Mutations in a minibinder directed at a bacterial riboflavin kinase

Target sequence: MSELLTGKVQAGFGKASHWLNLFNVAYSEKLGISVFPGSLNIALDQVFDWFDARYEAHRIWFGREEYCGERDILLLPCELVSLDHRRAFLWTPTTAARDRRDPWVVEVVSDVNLRDQFGLQDGDVVEIRVSTSGIQR

Starting binder sequence: SLEALLKAREQQTFNDLMVKALKAAKKSGEQPQGLYDFYEAVAEGDNSVAELREAVAKARAFLRSHGVDPDAN

The site on the kinase comprised a helical patch, formed by H18, W19, L22 and F23, and a loop running through C68, G69 and E70. The 73-residue binder met it with two helices. Binder L22 and K26, on the first helix, rested against target F23 and C68, respectively. On the second, binder Y36, Y39, E40 and A43 lay along the site, and D37 sat near the like charge of target E70. All structures and binding effects described here were computed, and none was measured experimentally. Each round tested one binder mutation against the working design, meaning the best sequence up to that point.

Round 1. Y36H replaced a second-helix tyrosine that packed against target W19, G69 and E70 and hydrogen-bonded to the backbone of C68. Once this mutation was made, the predicted interaction with the target was severely undermined. The variant could not be placed on the kinase with confidence. Histidine is shorter and more polar than tyrosine, and probably could not both cover W19 and reach the loop backbone.

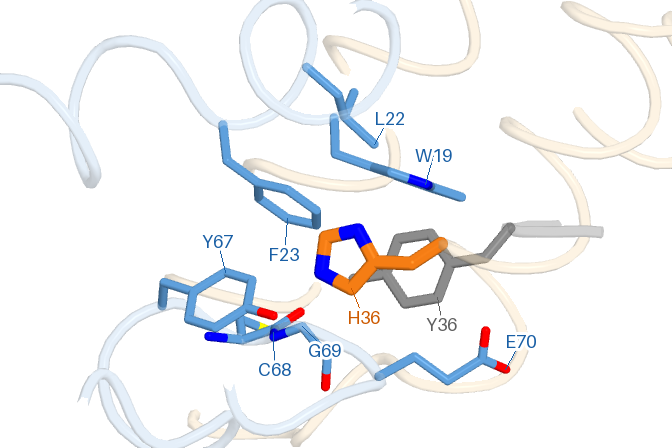
Y36H superposed near target W19, C68, G69 and E70, with the old side chain in gray, the new one in orange and target residues in blue. In every panel, a dashed line is a polar contact in that particular model; the text counts only contacts that most of the models share.

Round 2. E44S shortened a second-helix glutamate that only grazed target H18. In a word, the predicted result was worse. No reliable binding geometry emerged, which the loss of so light a contact did not readily explain. Serine favors helices less than glutamate does and lacks its charge, and either difference may have mattered.

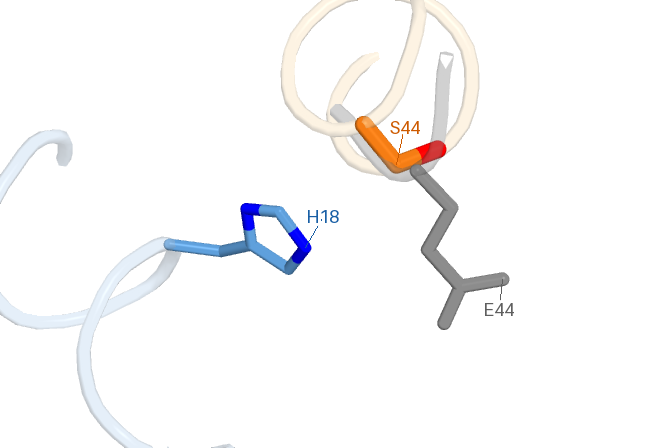
E44S beside target H18.

Round 3. E40P introduced proline in the second helix, where glutamate had lain against target W19. The mutation appeared to impair predicted binding greatly, and the arrangement of the complex became uncertain. Proline lacks the amide hydrogen needed for helical hydrogen bonding, so besides removing the glutamate it may have distorted the helix that carried most of the interface.

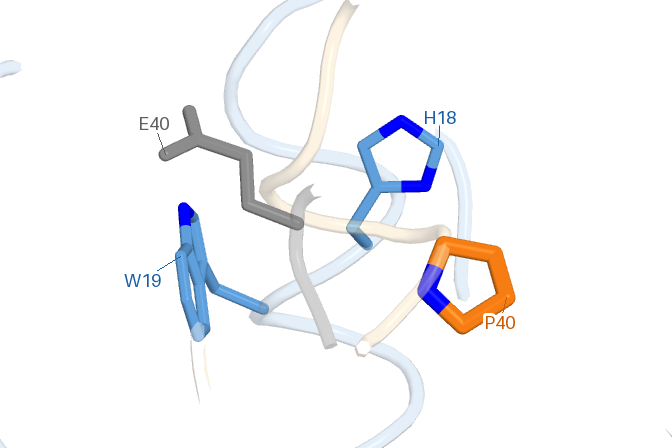
E40P superposed near target H18 and W19.

Round 4. Y39M removed a second-helix tyrosine that packed against target H18, W19 and L22 and formed a hydrogen bond with the H18 backbone. With methionine in place, the modelled interaction was much weaker, and no dependable placement was found. Methionine is hydrophobic, but it offers neither a flat ring nor a hydroxyl, and this patch probably called for the two together.

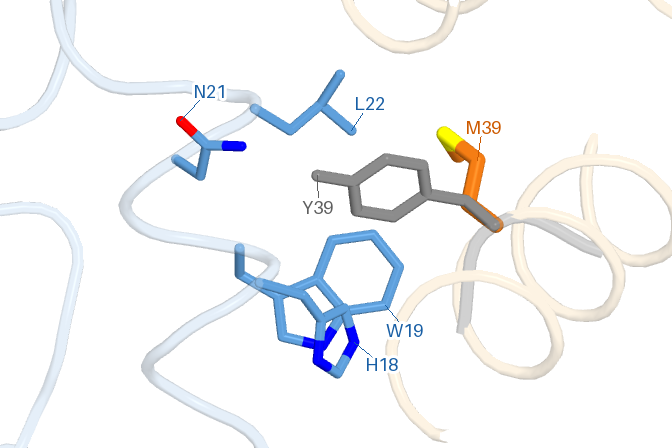
Y39M with target H18, W19, N21 and L22.

Round 5. A43L enlarged a second-helix alanine that sat against target H18. The computed outcome, put briefly, was far worse. The variant's position on the target was left unresolved. A methyl group lets a helix approach its partner closely, and the bulkier leucine may have found too little room beside H18.

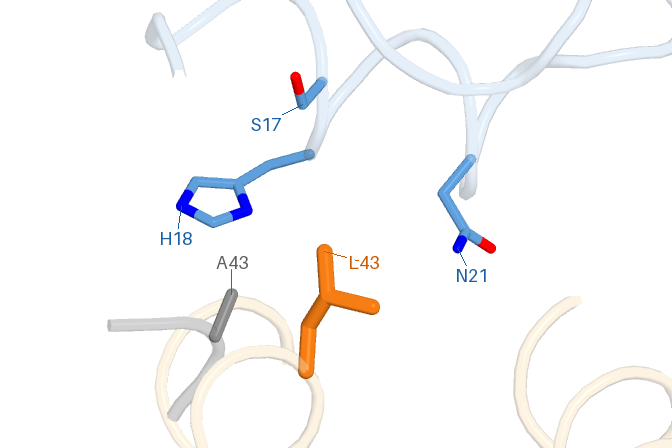
A43L with target S17, H18 and N21.

Round 6. S28N changed a serine in the first helix that had no consistent contact with the kinase. The mutation appeared to improve predicted binding greatly, and the variant became the working design. N28 made no lasting contact either, but binder K26 gained a hydrogen bond to the backbone of target E65. The effect was therefore probably indirect. Asparagine is often found where helices end, and here it may have settled the end of the first helix in a way that helped position K26.

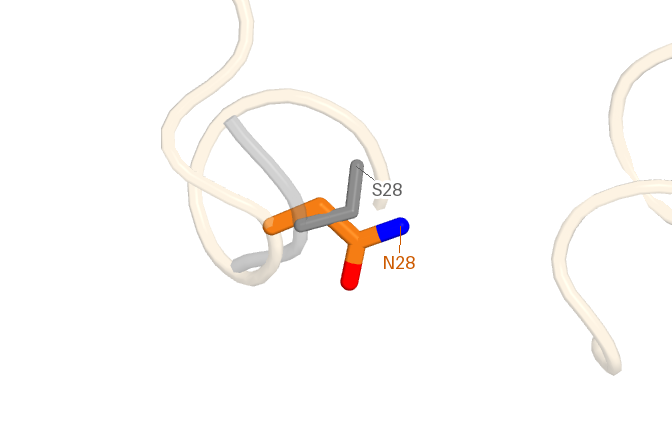
S28N shown as a superposition, with no target residue near enough to be drawn.

Round 7. E40L, made in the design now carrying N28, put a hydrophobic side chain in place of the glutamate lying on target W19. After this exchange, the predicted interaction was badly undermined, and the complex could not be modelled with confidence. Leucine suits helices and might seem a natural partner for tryptophan. The result suggested that neither property was enough, and that the shape or charge of glutamate mattered.

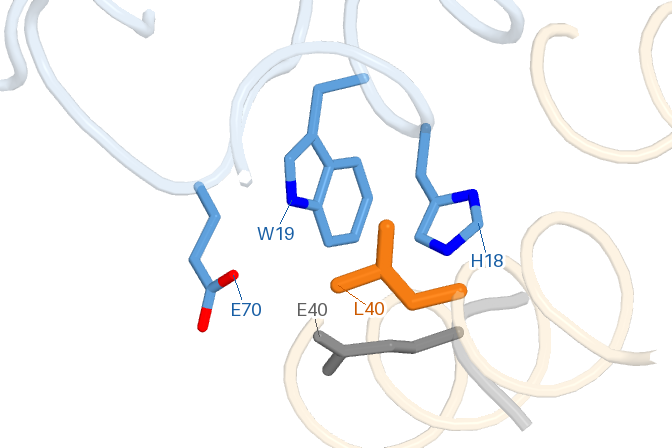
E40L superposed near target H18, W19 and E70.

Round 8. Q33Y replaced a second-helix glutamine that, in the working design, hydrogen-bonded to target E70. In short, the prediction was much worse. Y33 only brushed E70, the binder shifted on the target, and binder K26 lost its bond to the E65 backbone. A flexible amide can readily donate a hydrogen bond to an acidic residue, whereas the large, rigid ring apparently could not take up the same geometry.

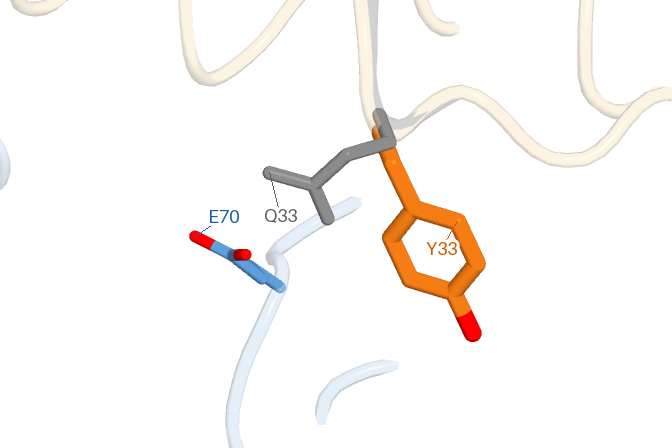
Q33Y beside target E70.

Round 9. L22I exchanged the binder's first-helix leucine, which packed on target F23, for its isomer. This appeared to impair modelled binding severely. I22 made only glancing contacts with target L22, F23 and C68. Two hydrogen bonds to the target backbone also disappeared, from binder K26 to E65 and from binder Y36 to E70. Isoleucine branches closer to the main chain than leucine, and the altered shape probably seated less well on F23, loosening neighboring contacts.

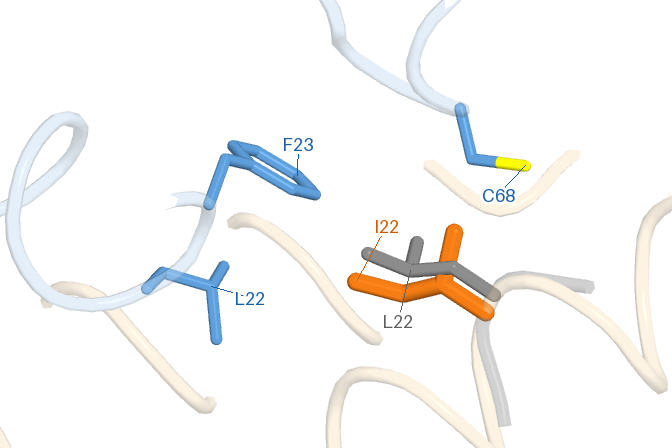
Binder L22I with target L22, F23 and C68.

Round 10. Y36Q returned to the tyrosine that packed on target W19, G69 and E70, and that now hydrogen-bonded to the backbone of C68, G69 and E70. Once glutamine was introduced, the computed interaction was greatly weakened, with no trustworthy structure for the complex. Glutamine, like histidine in round 1, can form hydrogen bonds. Polarity alone thus seemed insufficient without the length and broad ring of tyrosine.

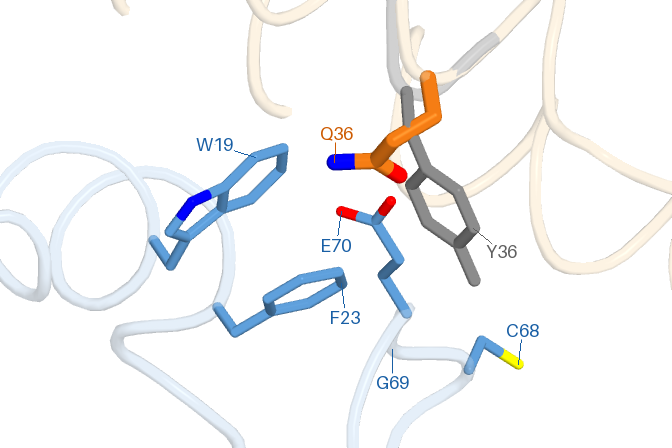
Y36Q superposed near target W19, F23, C68, G69 and E70.

Round 11. L22V placed a smaller residue at the binder position where leucine met target F23. The predicted verdict was far worse, and the variant had no well-defined position on the kinase. Valine shares isoleucine's branching at the beta carbon and is shorter still. Both results were consistent with a need for leucine's branched tip to extend out to the phenyl ring.

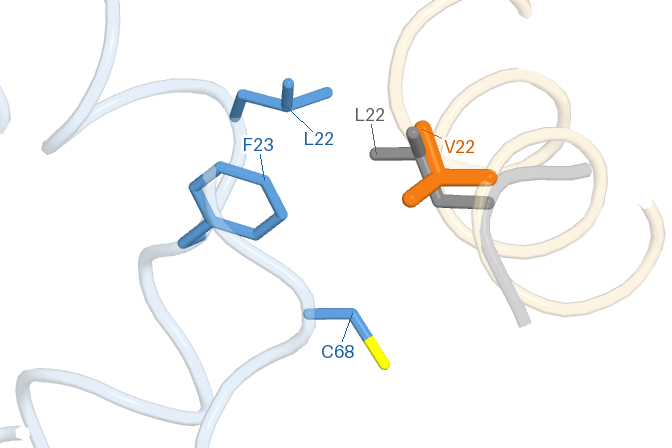
Binder L22V with target L22, F23 and C68.

Round 12. Y39R substituted arginine for the tyrosine that covered target H18, W19 and L22 and bonded to the H18 backbone. The mutation appeared to be very damaging to predicted binding. How the variant would sit on the target remained unclear. Arginine can donate hydrogen bonds, but its flexible chain and positive charge were probably a poor match for a largely aromatic and aliphatic surface.

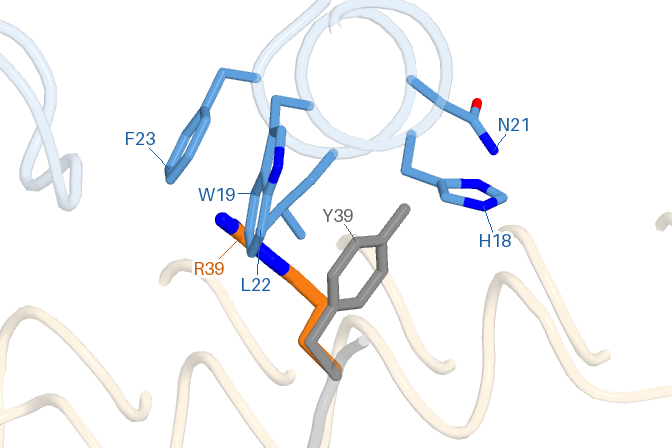
Y39R superposed near target H18, W19, N21, L22 and F23.

Round 13. Y39F removed only the hydroxyl from the same tyrosine, with its three packing partners and its bond to the backbone of target H18. With this mutation made, the predicted interaction was sharply undermined. F39 still packed against target H18, W19 and L22, but the hydrogen bond was gone. This comparison pointed to the hydroxyl as a major contributor, and suggested that the ring served in part to hold it in position.

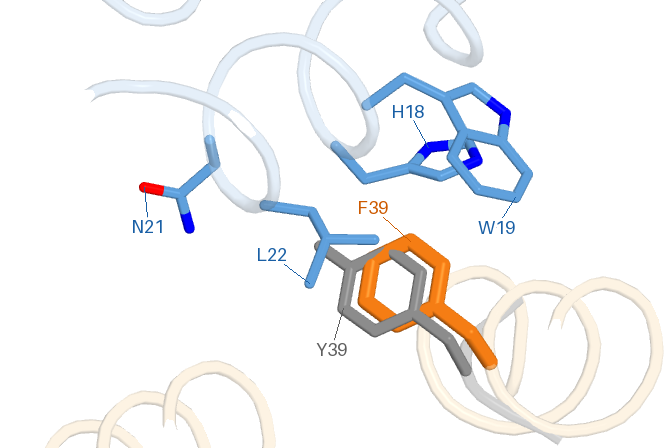
Y39F with target H18, W19, N21 and L22.

Round 14. V19L lengthened a first-helix valine that packed against target L22. Summed up in a word, the computed result was better, and the mutation joined S28N in the working design. L19 packed on target F23 instead, while binder K26 and Y36 both gained packing against target C68. The longer side chain probably let the binder cover F23 from a second position and settle closer to the loop. Leucine's greater preference for helices may also have helped.

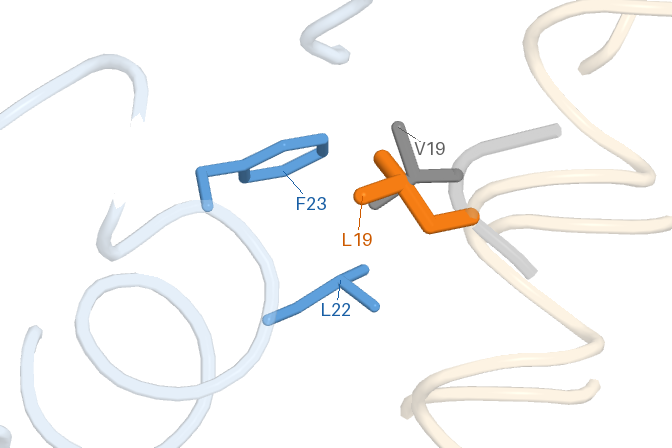
V19L with target L22 and F23.

Round 15. E40Q, made in the design carrying L19 and N28, neutralized the glutamate resting on target W19 while keeping its shape. It appeared to impair predicted binding. Q40 still lay against W19, but binder Y36 no longer packed on target C68. Together with the proline and leucine results, this suggested that the negative charge was useful, although the contacts identified no charged partner for it.

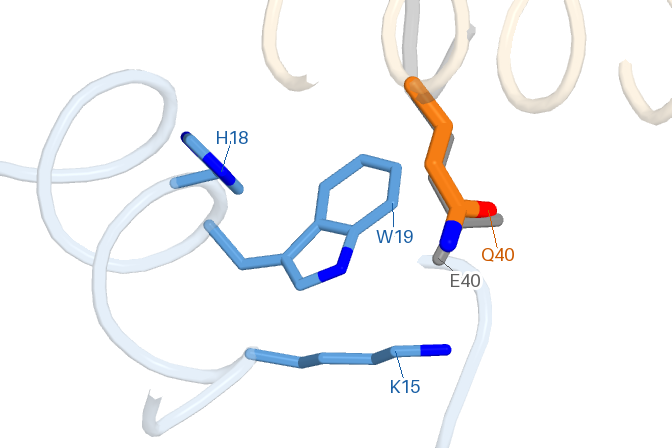
E40Q with target K15, H18 and W19.

Round 16. E44F put an aromatic ring in place of a glutamate that by then packed against target H18. Once the change was made, the modelled interaction was much weaker. F44 also packed on H18, but binder K26 and Y36 lost their packing on target C68, and binder E40 lost its contact with W19. The ring may have disturbed the seating of the binder as a whole. Since serine also fared worse, the loss of glutamate itself may have contributed.

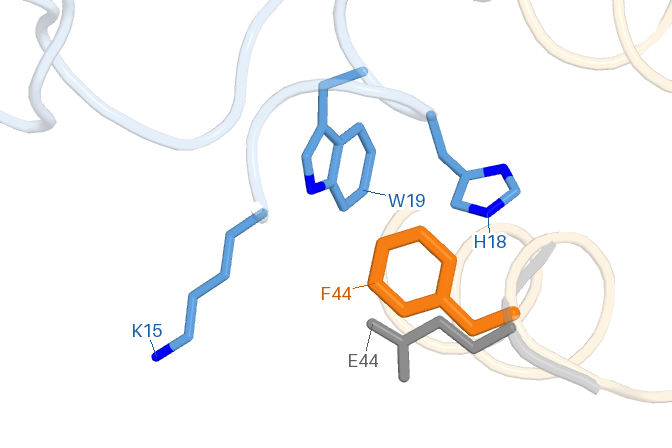
E44F with target K15, H18 and W19.

The best design overall was that of round 14, which carried V19L and S28N. It was predicted to bind far better than the starting design, and its interface was modelled with confidence.

Final binder sequence: SLEALLKAREQQTFNDLMLKALKAAKKNGEQPQGLYDFYEAVAEGDNSVAELREAVAKARAFLRSHGVDPDAN

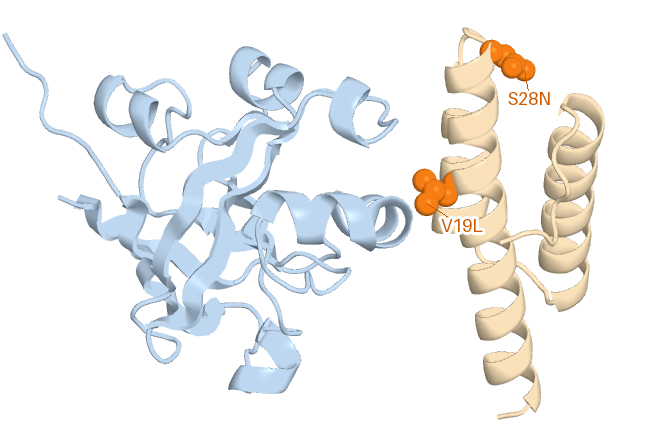
The whole final complex, with the target in pale blue, the binder in pale orange and the V19L and S28N side chains as orange spheres.

For this target, the predictions favored two binder tyrosines that combined ring packing with hydrogen bonds to the target backbone. Y36 bridged target W19 and the C68 to E70 loop, and Y39 covered target H18, W19 and L22. Leucine was preferred at binder positions 19 and 22, both against target F23. Around this core, the best model had binder Q33 bonding to target E70 and binder K26 reaching target C68 and the E65 backbone, apparently helped by asparagine at 28, outside the interface. Glutamate was favored at binder positions 40 and 44, and the small alanine at 43. The predictions argued against replacing either tyrosine, even with phenylalanine at 39, against beta-branched residues facing the hydrophobic patch, and against proline in the second helix. They also disfavored bulky hydrophobic or aromatic substitutions at binder positions 33, 40, 43 and 44, even where the neighboring target residue was itself aromatic.